The nanobody in this post covers a patch of a septum formation-related domain-containing protein from Micrococcaceae. The patch runs from short helical segments through loops to a neighbouring strand, and presents a mix of hydrophobic side chains, charged groups and exposed backbone.

Target sequence: MEAKNYQLGDCFADFDSNAIKSKVVDCTTDHSAQLGAIFRYKADDTFPGATALRDKGREICRDLVLNEASTKYALLQQNVYPSATSWDNGDRRVDCFIVVNSGNTLKESVLQK

Starting nanobody: QVQLQESGGGLVQAGGSLRLSCVASGRIDYSDQMVWFRQAPGKERKFVAAIRGRSTVYAESVKGRFTISRDNAKNTVHLQMNSLKPEDTAVYYCHSRDFQRARQYWGKGTQVTVSS

A model of the two together, with the target as the first chain:
Amino acid sequence: MEAKNYQLGDCFADFDSNAIKSKVVDCTTDHSAQLGAIFRYKADDTFPGATALRDKGREICRDLVLNEASTKYALLQQNVYPSATSWDNGDRRVDCFIVVNSGNTLKESVLQK
Amino acid sequence: QVQLQESGGGLVQAGGSLRLSCVASGRIDYSDQMVWFRQAPGKERKFVAAIRGRSTVYAESVKGRFTISRDNAKNTVHLQMNSLKPEDTAVYYCHSRDFQRARQYWGKGTQVTVSS
Repeated sequence: MEAKNYQLGDCFADFDSNAIKSKVVDCTTDHSAQLGAIFRYKADDTFPGATALRDKGREICRDLVLNEASTKYALLQQNVYPSATSWDNGDRRVDCFIVVNSGNTLKESVLQK
Repeated sequence: QVQLQESGGGLVQAGGSLRLSCVASGRIDYSDQMVWFRQAPGKERKFVAAIRGRSTVYAESVKGRFTISRDNAKNTVHLQMNSLKPEDTAVYYCHSRDFQRARQYWGKGTQVTVSS
């Protein structure tokens, strides 16, 4: 699935934040990441710059609350934001992912409803 | 390493109030998640309330009665519990999650007993 089609709460097998596409799976299937927050700039917004994009990513991750099931897992967060090139191609998304440490898997949703 | 210590538990009559506190001995970042869980005898631990940044979330059974708050200057999280019911009887645990280190910390718990 291409990144433009990701939805909040989607679970990803073999997640790689640098990949153009990732495999979206049911959250009951083994997965390595879950999309917890999205912010979208407007199509006509000026490129904010890498610093502003990184800060926006930290901002949207900061308020993301996990559920009780998450206590079973060692979890990190990872924000993903446009490059100048992807912005010029229409990318407007800033994403916050909850990810597992290397070699581990999730088997359920970890987001608080 | 962070150590969490709960206080403020005790015996209270139904309809009464208690204020729980959780003090951290290590550094707690504003972006860390802080959660109150509770566990009644013979039952699984259950989520009560969480705070992270400006976001708060409550279990349906406590909405409108309980309030979670954080004092970052004192490394303290509070749970104000009003209109207490016998079903609120449990050991209450403070939990924190450090998303930078993929670590979690648990307090020892504080007993809350609500008599009918």

Residues are numbered sequentially along each chain, not by an antibody scheme. All structures and binding outcomes here come from computation rather than measurement. Each variant is made from the parent, the best design so far, and its changes carry forward only if it is predicted to do better.

## Variant 1: position 33

Problem: Should I expect changing glutamine 33 to leucine to boost binding?

Solution: No, expect a steep decline. In the binder's CDR1 loop, Gln33 rests against target Val65 and Leu66 and hydrogen-bonds to the Leu66 backbone. Leucine's side chain cannot make that bond, which may be why, in this setting, no reliable binding arrangement emerges.

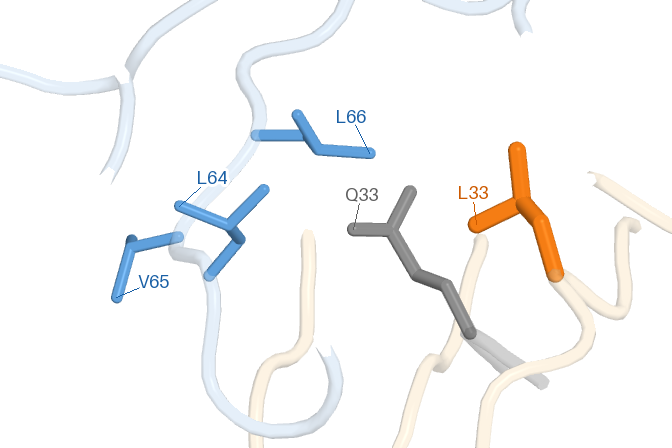
Glutamine 33 (old side chain, gray) to leucine (new, orange), with target Leu64, Val65 and Leu66 in blue. Throughout, dashed lines are the polar contacts of just the one model drawn; the discussion ignores those that don't recur across predictions.

## Variant 2: position 100

Problem: Could changing glutamine 100 to leucine weaken the interaction?

Solution: Unlikely; predicted binding stays similar, so the parent stays. Either side chain at this CDR3 position only grazes target Leu76. Next door, binder Phe99 trades contact with target Ile98 for Leu76, to no apparent benefit.

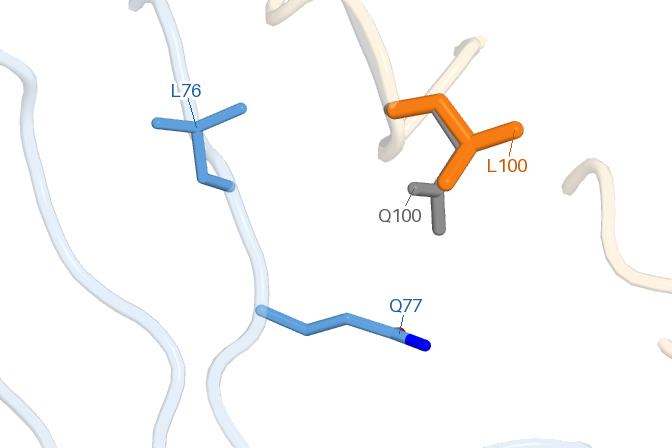
Glutamine 100 to leucine, beside target Leu76 and Gln77.

## Variant 3: positions 33, 95 and 100

Problem: Does changing glutamine 33 to methionine, histidine 95 to serine and glutamine 100 to tryptophan favour binding or disfavour it?

Solution: The prediction strongly disfavours it. The changes remove Gln33's hydrogen bond, shrink the CDR3 residue lying against target Thr71, and add bulk near target Leu76. The variant cannot be placed with confidence, and any of the changes could be responsible.

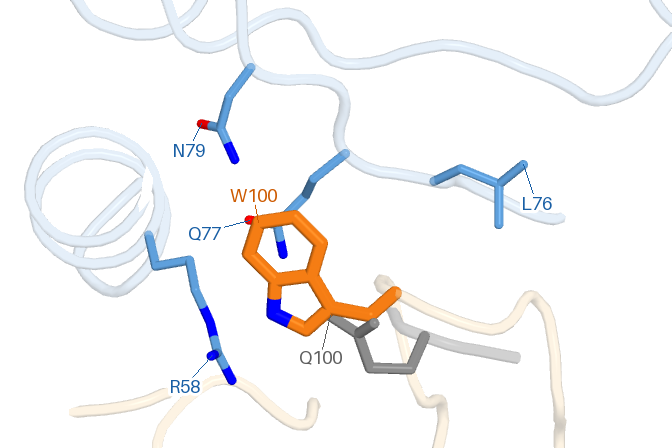
Glutamine 100 to tryptophan, with target Arg58, Leu76, Gln77 and Asn79.

## Variant 4: position 31

Problem: Does changing serine 31 to threonine strengthen or weaken the complex?

Solution: Neither, as modelled, and the parent stays. Both residues merely brush target Arg62 from CDR1, so the extra methyl group probably has little to do. A hydrogen bond from the binder's Phe47 backbone to target Glu68 disappears without evident cost.

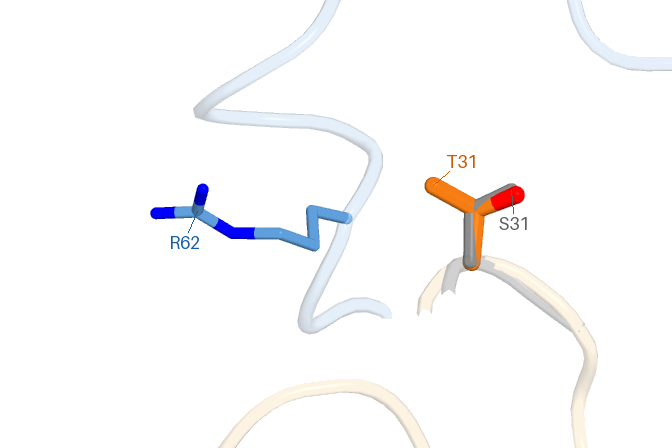
Serine 31 to threonine, next to target Arg62.

## Variant 5: positions 97, 98 and 99

Problem: Can you tell me whether changing arginine 97 to serine, aspartate 98 to glutamine and phenylalanine 99 to tryptophan improves or spoils binding?

Solution: It is predicted to spoil it badly. In the parent's CDR3, Arg97 hydrogen-bonds to target Ser70 and Tyr73, Asp98 skims Leu75, and Phe99 nestles against Leu66, Gln77 and Ile98. Serine may be too short or tryptophan too bulky, but there is no dependable structure to settle it.

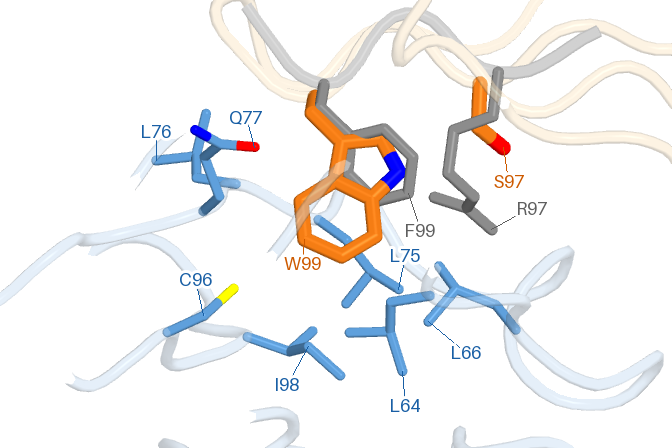
Phenylalanine 99 to tryptophan and arginine 97 to serine, with target residues including Leu66, Leu75, Gln77 and Ile98.

## Variant 6: positions 33, 55 and 95

Problem: Is the variant with glutamine 33 to phenylalanine, serine 55 to isoleucine and histidine 95 to threonine predicted to be the better binder?

Solution: No, it is predicted to be far worse. Gln33 and CDR2's Ser55 hydrogen-bond to the target backbone at Leu66 and Asp63 respectively, which their hydrophobic replacements cannot do. That loss, or altered packing where His95 meets target Thr71, may explain why no convincing complex forms.

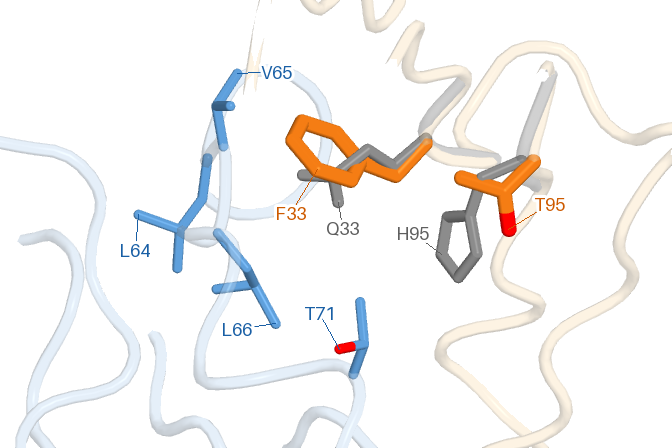
Glutamine 33 to phenylalanine and histidine 95 to threonine, laid onto the parent's pose beside target Leu64, Val65, Leu66 and Thr71.

## Variant 7: positions 52, 57 and 97

Problem: Should I expect a boost from changing arginine 52 to leucine, valine 57 to phenylalanine and arginine 97 to histidine?

Solution: No, expect a large drop. From CDR2, Arg52 hydrogen-bonds to target Gln77 and the backbone of Cys61, Arg62 and Leu64, while Val57 touches Val65 and Gln112. Replacing both arginines plausibly strips out much of the polar anchoring, though the variant's placement is too uncertain to tell.

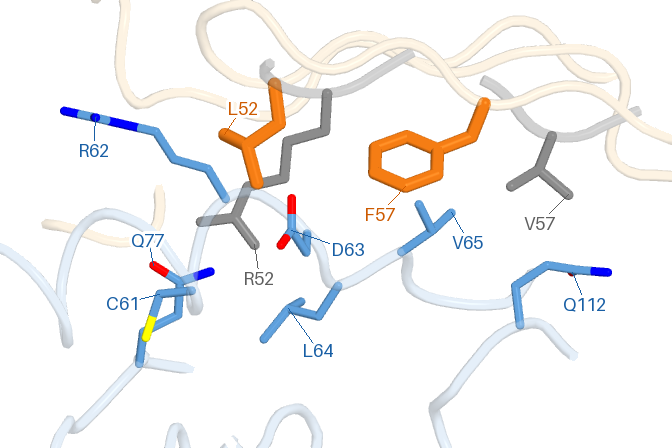
Arginine 52 to leucine and valine 57 to phenylalanine, with target Cys61 through Val65, Gln77 and Gln112.

## Variant 8: position 99

Problem: Could changing phenylalanine 99 to serine weaken the interaction?

Solution: Yes, it is predicted to weaken it greatly. Small, polar serine cannot cover target Leu66, Gln77 and Ile98 as the ring does, and the binder finds no clear seat. This suggests the site needs a substantial hydrophobic side chain.

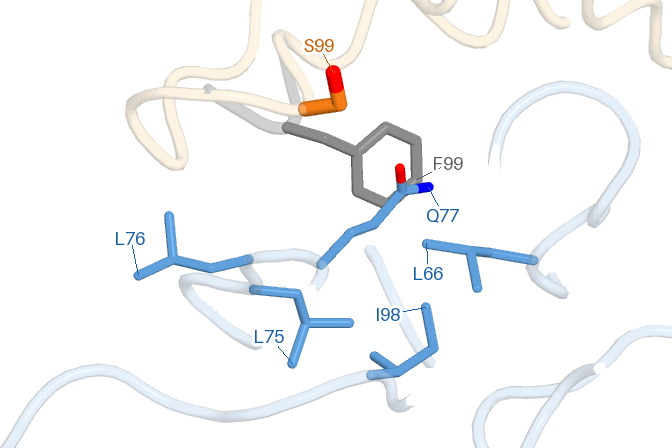
Phenylalanine 99 to serine, with target Leu66, Leu75, Leu76, Gln77 and Ile98.

## Variant 9: position 33

Problem: Does changing glutamine 33 to valine favour binding or disfavour it?

Solution: It heavily disfavours predicted binding. Valine is short, branched and unable to replace glutamine's bond to the target Leu66 backbone. As with leucine, no trustworthy complex results, so a hydrophobic change here seems insufficient on its own.

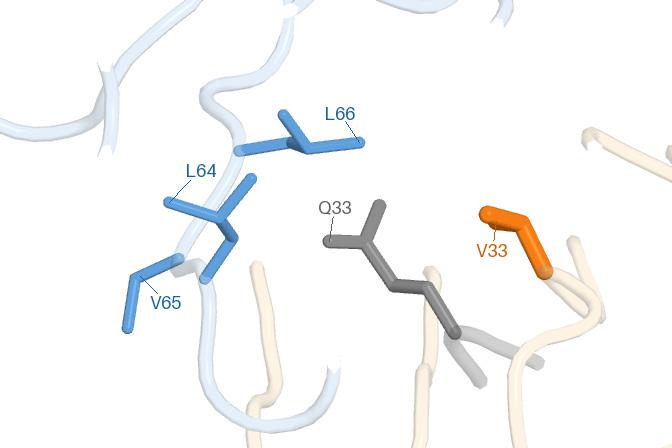
Glutamine 33 to valine, beside target Leu64, Val65 and Leu66.

## Variant 10: positions 31, 52 and 53

Problem: Does changing serine 31 to threonine, arginine 52 to tryptophan and glycine 53 to isoleucine strengthen or weaken the complex?

Solution: It weakens the modelled complex severely, leaving the binder's position unresolved. Thr31 is harmless alone, so suspicion falls on CDR2. Tryptophan cannot reproduce Arg52's hydrogen bonds, and isoleucine may crowd or stiffen the loop where Gly53 passes target Arg62 and Asp63.

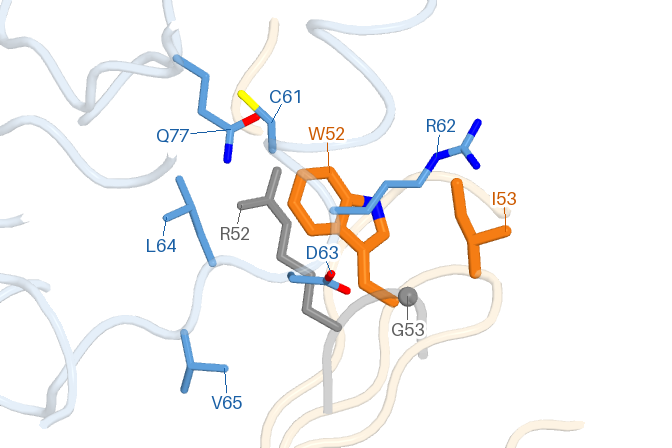
Arginine 52 to tryptophan and glycine 53 to isoleucine, with target Cys61 through Val65 and Gln77.

## Variant 11: positions 33, 52 and 99

Problem: Can you tell me whether changing glutamine 33 to leucine, arginine 52 to tyrosine and phenylalanine 99 to leucine improves or spoils binding?

Solution: It is predicted to improve it, and this variant becomes the parent. Leu33 and Tyr52 give up their predecessors' bonds to the target backbone, and both lean on target Leu66. Tyr52 also covers Leu64 and keeps a hydrogen bond to Gln77. Binder Leu99 shifts onto target Leu75 and Leu76 and bonds backbone to backbone with Gln77.

Elsewhere, binder Val35 and Phe47 take over target Thr71 from Phe37, and binder Arg54 gains a backbone bond to Arg62. Target Glu68 loses its contact with Phe37 and its bond to Phe47.

Leu33 alone is very damaging, so its effect depends on its company. Perhaps it now shares a hydrophobic patch with Tyr52, but this variant cannot assign credit to any one change.

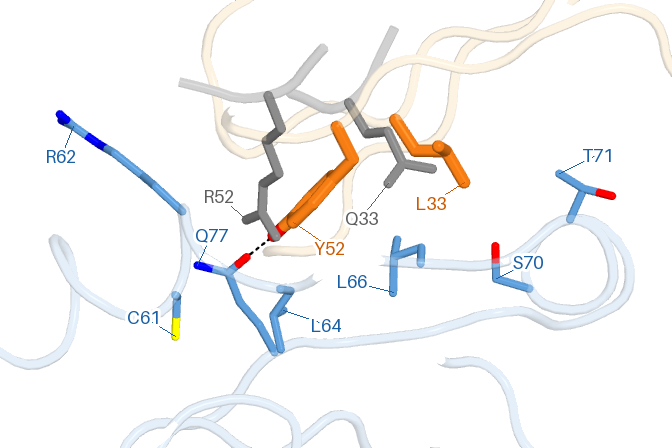
Arginine 52 to tyrosine and glutamine 33 to leucine, with target residues including Leu64, Leu66, Thr71 and Gln77.

## Variant 12: position 99

Problem: Is the variant that returns leucine 99 to phenylalanine predicted to be the better binder?

Solution: No, it is predicted to be worse, so Leu99 stays. The ring keeps leucine's contacts and adds packing against target Leu66 and Gln77, but binder Arg54 loses its backbone bond to Arg62. The larger side chain may nudge the binder out of its better fit.

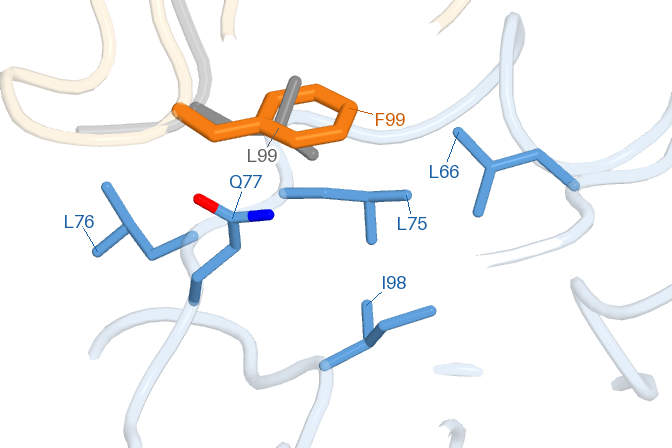
Leucine 99 to phenylalanine, with target Leu66, Leu75, Leu76, Gln77 and Ile98.

## Variant 13: positions 30, 33 and 98

Problem: Should I expect changing tyrosine 30 to valine, leucine 33 to phenylalanine and aspartate 98 to asparagine to boost binding?

Solution: No, expect a sharp decline. Val30 loses tyrosine's packing against target Arg62, Asn98 makes no lasting contact, and Phe33 reaches target Thr71 as well as Leu66. Binder Arg54 also loses its backbone bond to Arg62. A looser hold there may outweigh new bonds to the target backbone at Cys61 and Ser70.

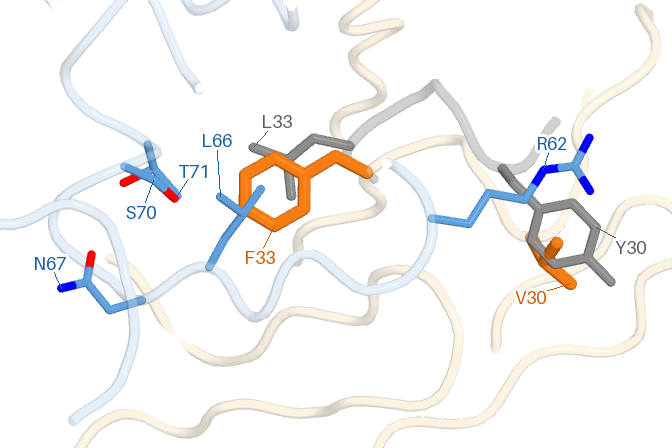
Leucine 33 to phenylalanine and tyrosine 30 to valine, with target Arg62, Leu66, Asn67, Ser70 and Thr71.

## Variant 14: positions 30, 33 and 52

Problem: Could changing tyrosine 30 to glycine, leucine 33 to asparagine and tyrosine 52 to aspartate weaken the interaction?

Solution: Yes, a drastic weakening is expected. The parent's side chains cover target Arg62, Leu64 and Leu66. Deleting one and putting polar or charged groups beside the leucines probably dismantles that packing, and no credible docking remains.

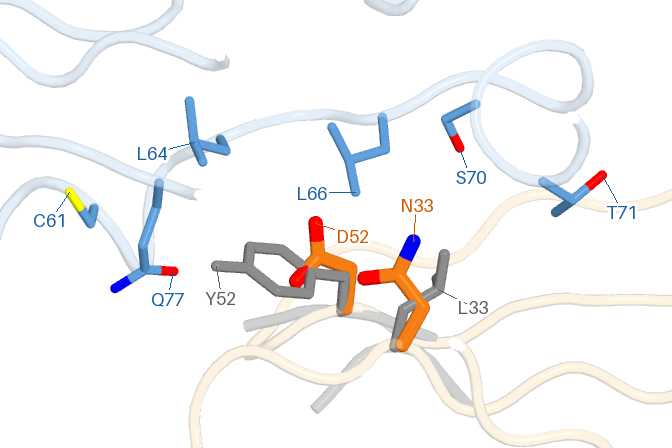
Tyrosine 52 to aspartate and leucine 33 to asparagine, laid onto the parent's pose near target Leu64, Leu66 and Gln77.

## Variant 15: positions 30, 54 and 102

Problem: Does changing tyrosine 30 to histidine, arginine 54 to lysine and alanine 102 to lysine favour binding or disfavour it?

Solution: The computation disfavours it by a wide margin. Binder Tyr30 and Arg54 both lie against target Arg62, and Arg54 forms a salt bridge with Asp63. Lysine keeps that charge but lacks arginine's flat tip, while Lys102 puts a long, charged chain where alanine meets target Leu76. Without a reliable structure, the cause stays open.

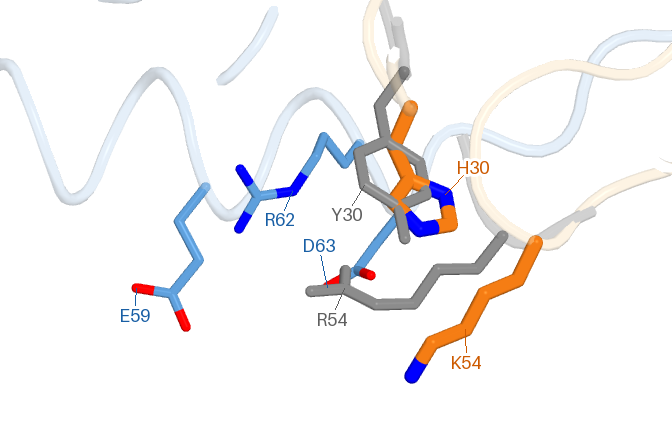
Arginine 54 to lysine and tyrosine 30 to histidine, with target Glu59, Arg62 and Asp63.

## Variant 16: position 97

Problem: Does changing arginine 97 to glutamine strengthen or weaken the complex?

Solution: It strengthens the predicted complex, and the change is kept. In the parent, Arg97 touches target Thr71 and bonds to the backbone of Thr71 and Tyr73. Gln97 instead bonds to the backbone of Tyr73 and Leu75 and rests on Ala74. An amide both donates and accepts hydrogen bonds, which may suit this exposed backbone. Binder Val57 also gains contact with target Glu68, and Leu99 with Gln77.

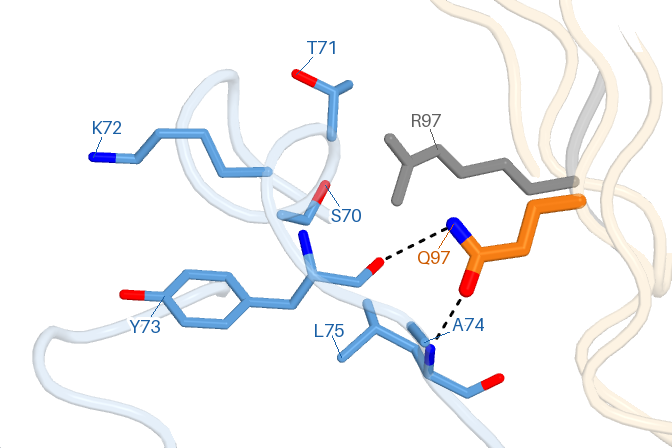
Arginine 97 to glutamine, with target Ser70 through Leu75.

## What this target wants

The best design overall is variant 16: QVQLQESGGGLVQAGGSLRLSCVASGRIDYSDLMVWFRQAPGKERKFVAAIYGRSTVYAESVKGRFTISRDNAKNTVHLQMNSLKPEDTAVYYCHSQDLQRARQYWGKGTQVTVSS

It carries glutamine 33 to leucine, arginine 52 to tyrosine, arginine 97 to glutamine and phenylalanine 99 to leucine. It is predicted to bind far better than the starting nanobody, with a confidently modelled interface.

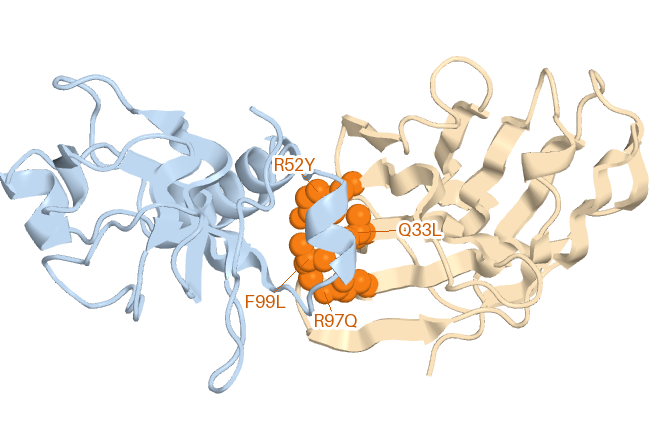
The whole final complex, with the target pale blue, the binder pale orange and the side chains that differ from the start as orange spheres.

The predictions favour hydrophobic cover for target Leu64 and Leu66, supplied by binder Leu33 and Tyr52, with the tyrosine also bonding to Gln77. The support for this pair comes only in combination with Leu99. Along target Tyr73 to Gln77, single changes give firmer evidence: a backbone-bonding glutamine is preferred to arginine at binder position 97, and leucine to phenylalanine at 99.

The predictions also favour keeping binder Tyr30 and Arg54 at target Arg62 and Asp63, and a small Ala102 against Leu76, although these are only tested in groups. The single changes at the binder's peripheral positions 31 and 100 make little difference. The things to avoid are a small polar residue at 99, a hydrophobic change at 33 without its partners, and sets of changes that strip away the packing around target Arg62, Leu64 and Leu66.